# Designing a minibinder against a DUF1642 domain-containing protein

The target is a DUF1642 domain-containing protein.

Target sequence: MKTQDIKFLNELQEELKTQTNDGNAAPVFWVIRQYEDQITDSDFGEKTLYAHSDGDCSEFKTLEDLRLFLDEELDSIEHYETLDEAFDIILADYNDSGYFYRYDAISVGVIQPDTLFLTKKEAQQHIENNRHHYNSTAHTYAMTAWRSRVVERLWDILGTADFSMLKEEK

Starting binder: GREEREAVLRKLLAIDSPMGYSPVEDSERDGNFYFLFRSEDNYLDVVRRPDGRLEVERFPKWLR

Backbone model:
Amino acid sequence: MKTQDIKFLNELQEELKTQTNDGNAAPVFWVIRQYEDQITDSDFGEKTLYAHSDGDCSEFKTLEDLRLFLDEELDSIEHYETLDEAFDIILADYNDSGYFYRYDAISVGVIQPDTLFLTKKEAQQHIENNRHHYNSTAHTYAMTAWRSRVVERLWDILGTADFSMLKEEK
Amino acid sequence: GREEREAVLRKLLAIDSPMGYSPVEDSERDGNFYFLFRSEDNYLDVVRRPDGRLEVERFPKWLR
């Protein structure tokens, strides 16, 4: 067996033994999950979002975010202490274009398609190497390979194996 | 229940209207209601907590 293969097996074993498995998934594999806000009606919304979209999308999370935006666009809005108060004024009097909107939303956990990794480290590296594909909430998510006896057996073997017994290939 | 499933389905249509979802199963445990819906490509896994909040997760069919 090549020295690089023995090193790989030792590193894989160490990762499997030390990686944090938040849900006790067994046999474990990893996917990428991120949270995405979806518009919903007012009866089910858990948060209100405030936005401007004219081709570029700006979301306002604080009054300061809005004030920085308005300082360049609208300098005459007065007498507001919350985002809701500001948007009451904006939507009534300053939204002829229709680019400002306020909506109720629910956060949805979205398992990213075509993401499957055998270790947490590989999944973490994927996010880091592809940051532009993901929003700031993207994270590794442990899942159980419920139907894979092969993965189960492989993880059992790797959990107990001693690779120091292997012979290096000449 | 059916009435509860229909209310959740209406919310799902607002979340992911282009795909269309149909119910697969539902259950109740410890004051939580669990709903599973299916489209062509995805599942939606919905939990309604005792306080009425919904937790929604969308994932590809092959994970089920």

All structures and binding effects described here are computed predictions, not measurements.

## The binder's tail and first helix

The first candidate has glutamate in place of the binder's Pro60, in strand 4, and lysine in place of Leu63, in the tail. Predicted affinity is lower than for the starting design. Pro60 originally rests on the target's Ile111 and Pro113, and Leu63 on its Phe29, Ile111 and Met143. Charges probably suit this greasy patch poorly, though the candidate cannot be placed reliably.

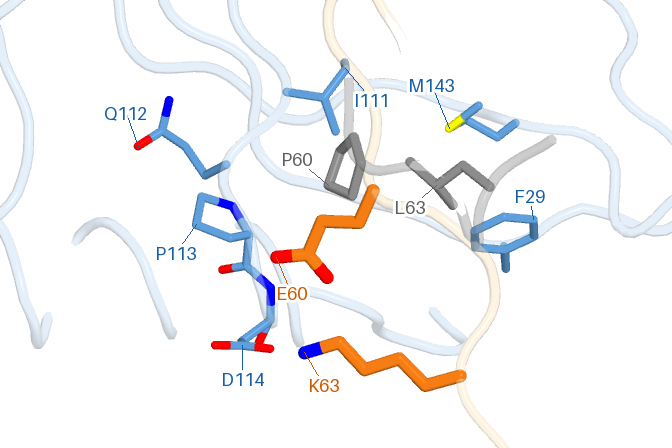
Glu60 and Lys63 overlaid on the earlier pose near target Phe29, Ile111, Pro113 and Met143, with old side chains gray, new ones orange and target residues blue. Each close-up shows one of several predicted models, with close polar atoms joined by dashes; only those that persist from model to model count as bonds in the text.

With isoleucine in place of Arg2 and valine in place of Ile15, both in helix 1, predicted binding is much stronger, and this becomes the current lead. Position 2 makes no lasting contact either way, and Val15 gives up the isoleucine's contact with target Gln38. However, the binder's Lys11 and Leu12 gain backbone hydrogen bonds to target Asp41 and Thr40 respectively, and Leu12 meets target Phe44. The helix may be seating better, through either swap or both.

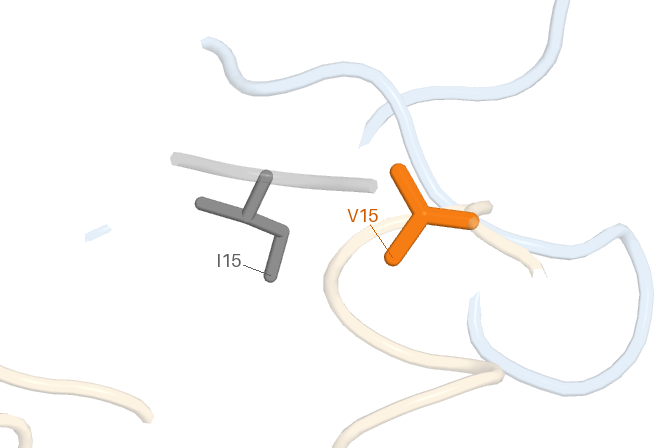
Valine in place of Ile15, with the old binder overlaid on the new pose and no target residue near enough to draw.

## Around the target's Phe44 and the neighboring strand

Next comes methionine in place of both Leu13, in helix 1, and Leu54, in strand 4. Predicted affinity is far lower. Leu13 only grazes target Gln38 and Ile39, and Met13 holds no contact. Leu54 lies against target Phe44, whereas Met54 merely brushes Glu46 and Ile106, so lost packing on the ring is a plausible cost.

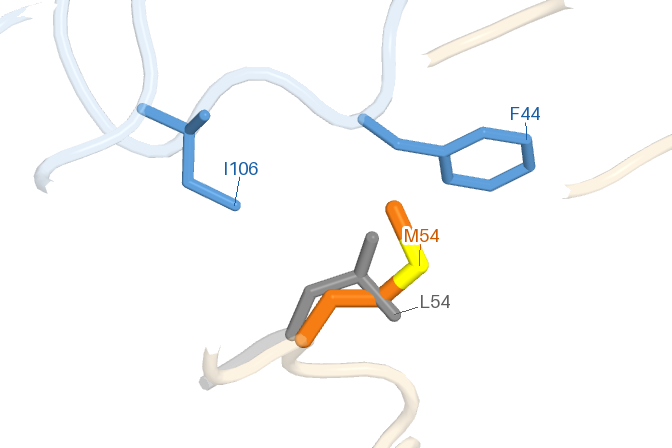
Methionine in place of Leu54, beside target Phe44 and Ile106.

A candidate with arginine in place of Lys11 and glutamate in place of Leu63 is much less likely to bind, by the model. In the current lead, Lys11 lies along target Asp41 and Phe44 and forms a salt bridge with Asp43. Arginine keeps that charge, while glutamate brings one to Leu63's hydrophobic site. With no dependable pose, the cause stays open.

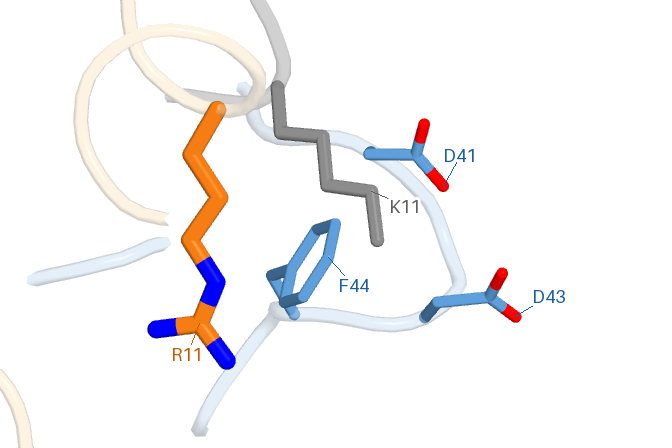
Arginine in place of Lys11, near target Asp41, Asp43 and Phe44.

Tyrosine in place of Arg58 and tryptophan in place of Phe59, both in strand 4, make predicted binding much weaker. Arg58 normally pairs its backbone with target Gly109 and Ile111 and its charge with Glu36, while Phe59 covers Ile111. Bulkier rings may disturb this strand pairing, but the modelled pose is too uncertain to tell.

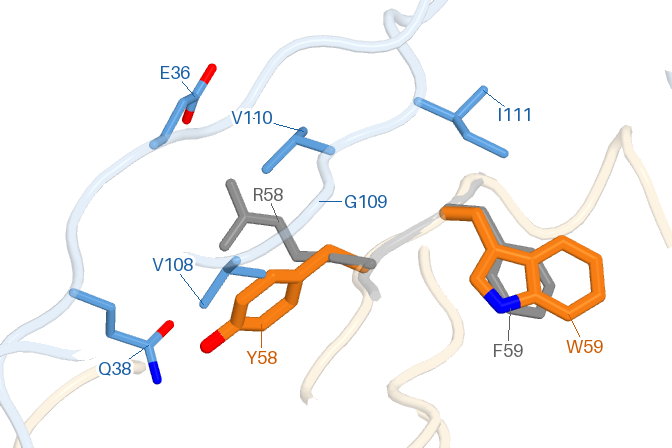
Tyr58 and Trp59 overlaid on the earlier pose, near target Glu36, Gln38 and Val108 through Ile111.

Arginine in place of Lys11 returns, now with glutamine in place of Leu13. Predicted affinity is again far lower. Arg11 keeps only the contact with target Phe44, losing the salt bridge and backbone hydrogen bonds, and Gln13 makes no lasting contact. The binder's Leu12 also leaves target Thr40 and Phe44 as its Val15 meets Gln38, suggesting that the helix shifts.

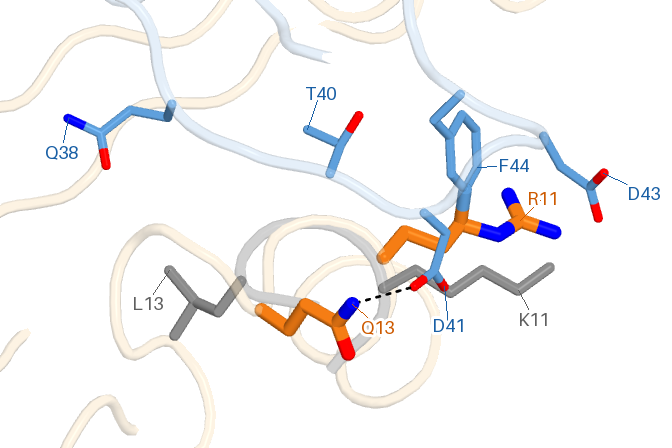
Arg11 and Gln13, with target Gln38, Thr40, Asp41, Asp43 and Phe44.

When arginine in place of Lys11 is paired with histidine in place of Leu63, predicted binding is much weaker. Here Arg11 retains the lysine's contacts and adds a salt bridge to target Asp41. His63 keeps target Met143 but loses Phe29 and Ile111. The extra ion pair may not compensate for lost hydrophobic packing, although neither swap is tested alone.

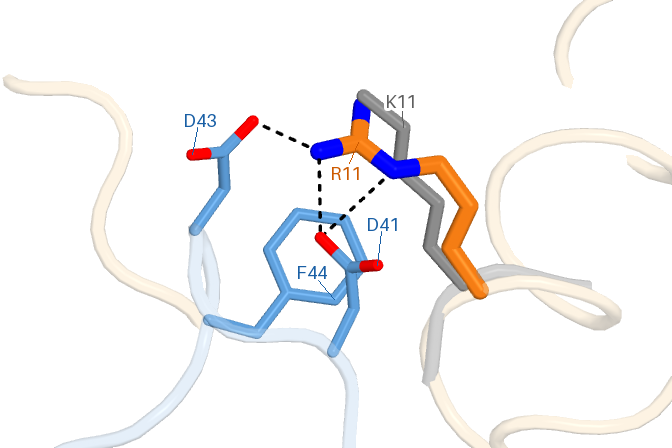
Arginine in place of Lys11, beside target Asp41, Asp43 and Phe44.

Tyrosine in place of Leu12, on its own, leaves the binder far less likely to bind, by the model. The leucine fits against target Phe44 and Ile106. No trustworthy pose emerges for tyrosine, whose larger, polar-tipped ring probably fits that space badly.

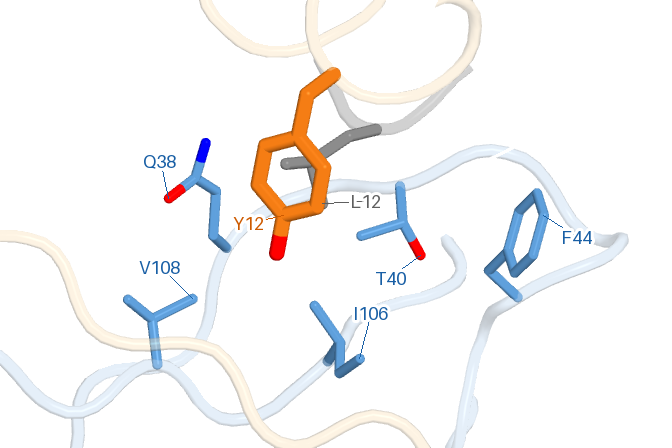
Tyrosine in place of Leu12, among target Gln38, Thr40, Phe44, Ile106 and Val108.

With tyrosine in place of Lys11 and phenylalanine in place of Val56, in strand 4, predicted affinity is much lower. The first swap removes the charge facing target Asp43. The second enlarges a residue that sits on target Val108 and pairs its backbone with Gly109. Either could matter, and there is no reliable pose to judge from.

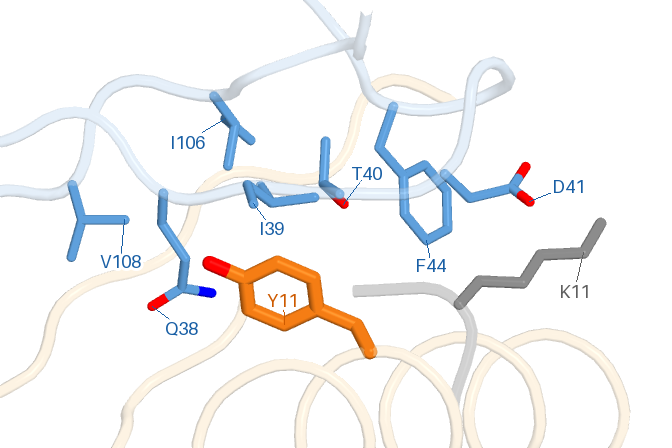
Tyr11 overlaid on the earlier pose, near target Gln38 through Asp41, Phe44, Ile106 and Val108.

## The paired strands

Glutamine in place of Arg58 gives weaker predicted binding. The backbone hydrogen bonds to target Gly109 and Ile111 survive, but the Glu36 salt bridge and the packing on Val110 go. In this setting, the arginine's charge and reach appear useful.

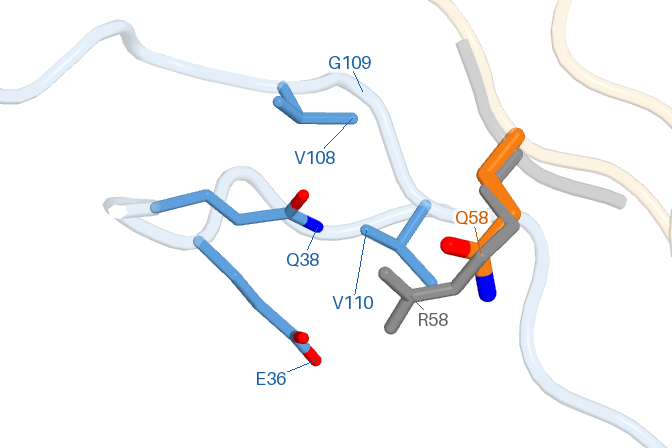
Glutamine in place of Arg58, near target Glu36, Gln38 and Val108 through Val110.

Combining glutamine in place of Arg58 with isoleucine in place of Val56 makes predicted binding far weaker than the current lead's. Gln58 loses the same contacts. Ile56 keeps the valine's contacts and also reaches target Ile106, but the binder's Leu12 loses its hydrogen bond to target Thr40. The added bulk may nudge the helix aside.

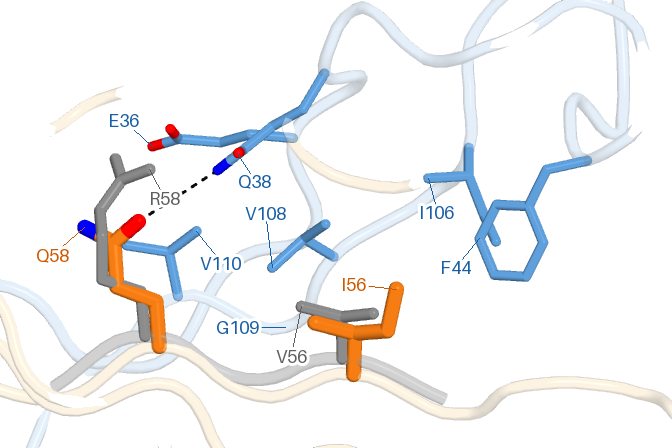
Ile56 and Gln58, with target Glu36, Gln38, Phe44, Ile106 and Val108 through Val110.

For threonine in place of Glu57, predicted affinity is much lower. Contact with target Ile111 remains, but the salt bridge to Arg33 becomes a simple hydrogen bond, and the binder's Lys11 comes away from target Thr40 and Asp41. A negative charge seems to be the better partner for Arg33.

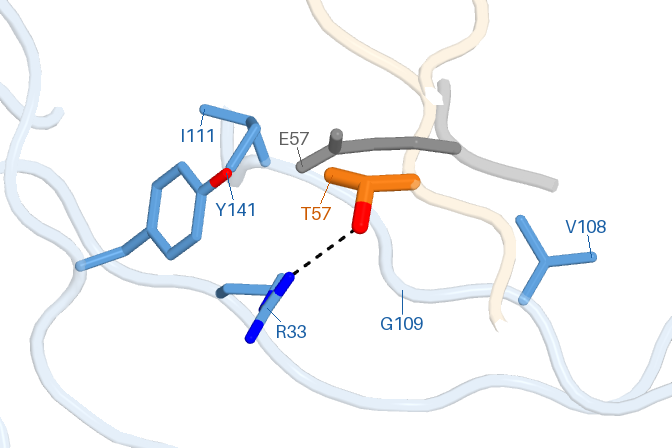
Threonine in place of Glu57, near target Arg33, Val108, Gly109, Ile111 and Tyr141.

## The target's surface from Gln38 to Phe44

Histidine in place of Arg48, in strand 3, raises predicted affinity, and this candidate becomes the current lead. Arginine hardly reaches target Phe44, whereas histidine packs against it, plausibly because a compact ring suits an aromatic neighbor. The binder's Val15 now settles on target Ile39, Thr40 and Asp41. Its Lys11 and Leu12 lose their backbone hydrogen bonds to that loop, which therefore seem dispensable.

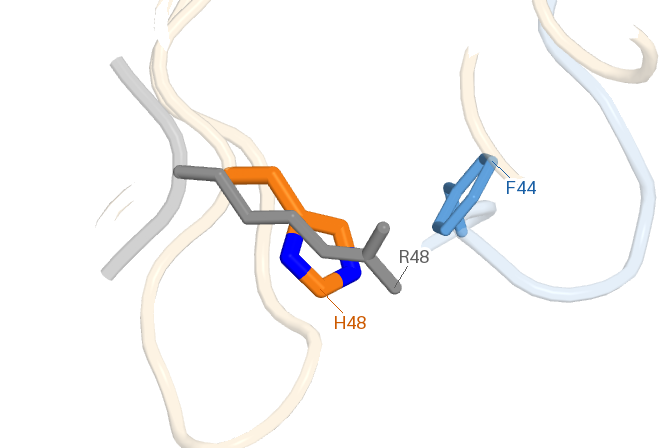
Histidine in place of Arg48, beside target Phe44.

A candidate with phenylalanine in place of Leu54 and lysine in place of Arg58 is much less likely to bind, by the model. Phe54 keeps target Phe44 and gains a backbone hydrogen bond to Glu46, but loses Ile106. The binder's His48 also leaves Phe44, perhaps crowded out. Lys58, though still positive, keeps only the backbone pairing, giving up target Glu36, Gln38 and Val110.

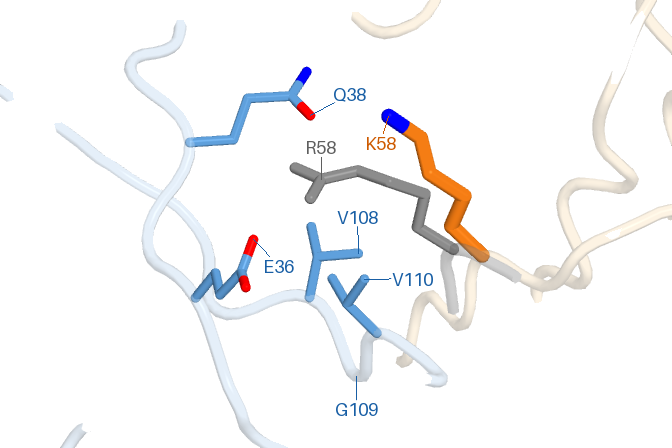
Lysine in place of Arg58, near target Glu36, Gln38 and Val108 through Val110.

Tryptophan in place of Arg5 and isoleucine in place of Val15, both in helix 1, give far lower predicted affinity. Neither residue at position 5 engages the target. Ile15 keeps target Thr40 and Asp41 but loses Ile39. The binder's Leu12 and Asp16 gain contacts, while His48 loses target Phe44 and Arg58 loses Val110. Together with the earlier move to valine, this hints that the smaller side chain fits better, though both comparisons involve a second swap.

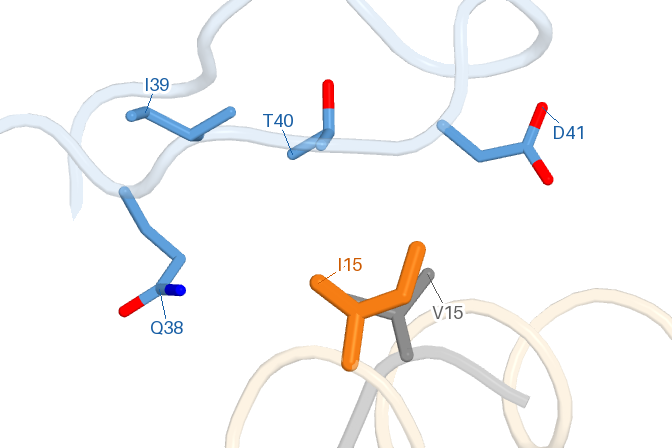
Isoleucine in place of Val15, beside target Gln38, Ile39, Thr40 and Asp41.

With arginine in place of Asp16, in helix 1, and glutamine in place of Arg58, predicted binding is stronger, and both swaps are kept. Asp16 only skims target Gln38, while the longer arginine lies against it and forms a hydrogen bond. Gln58 loses the salt bridge to target Glu36 but retains Gln38, Val110 and the backbone pairing, and the binder's Glu57 gains packing on target Arg33. Since Gln58 alone lowered predicted affinity, Arg16 is the likelier source of the gain, though that test preceded His48.

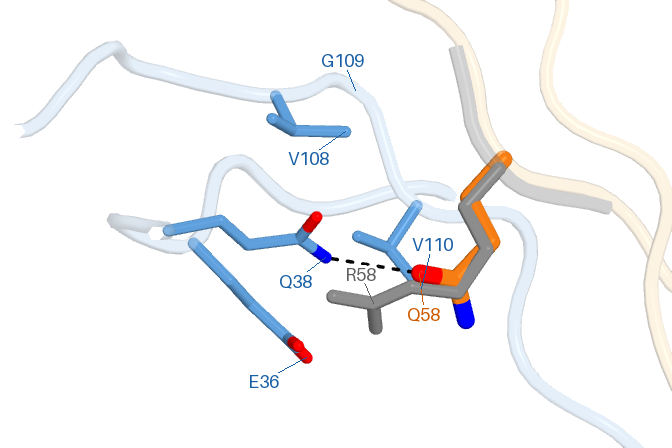
Glutamine in place of Arg58, with target Glu36, Gln38 and Val108 through Val110.

## What the target wants

That last candidate is the best overall, carrying Ile2, Val15, Arg16, His48 and Gln58. Its modelled interface is confident, and its predicted affinity is far higher than the starting design's.

Final binder: GIEEREAVLRKLLAVRSPMGYSPVEDSERDGNFYFLFRSEDNYLDVVHRPDGRLEVEQFPKWLR

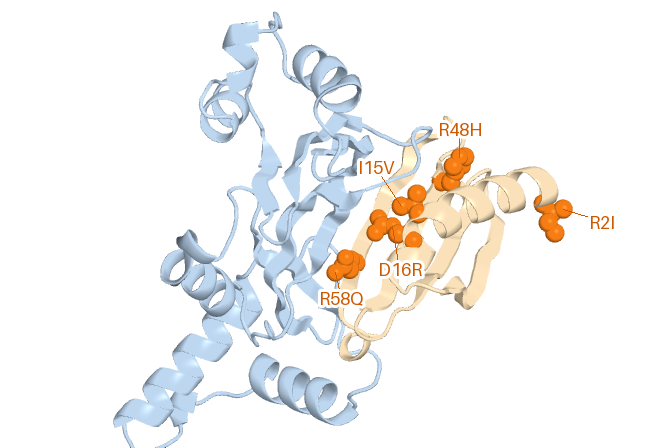
The final complex, with the target pale blue, the binder pale orange and side chains that differ from the start as orange spheres.

The predictions favor a binder strand that pairs through positions 56 and 58 with target Gly109 and Ile111, with a compact valine at 56 and glutamate at 57 facing target Arg33. Position 58 takes arginine, or glutamine when accompanied by Arg16, which reaches target Gln38.

They also favor enclosing target Phe44 with the binder's Val8, Lys11, Leu12, His48 and Leu54, with Lys11 bridging to target Asp43 and a small Val15 against Ile39 through Asp41. At the other end, the binder's Phe59, Pro60, Trp62 and Leu63 cover the hydrophobic surface formed by target Phe29, Ile111, Leu116 and Met143.

The predictions argue against tyrosine at binder position 12 and threonine at 57. Less firmly, because these swaps come in pairs, they disfavor polar or charged residues at 63, replacing Lys11 or Leu54, and added bulk at 15, 56 or 59.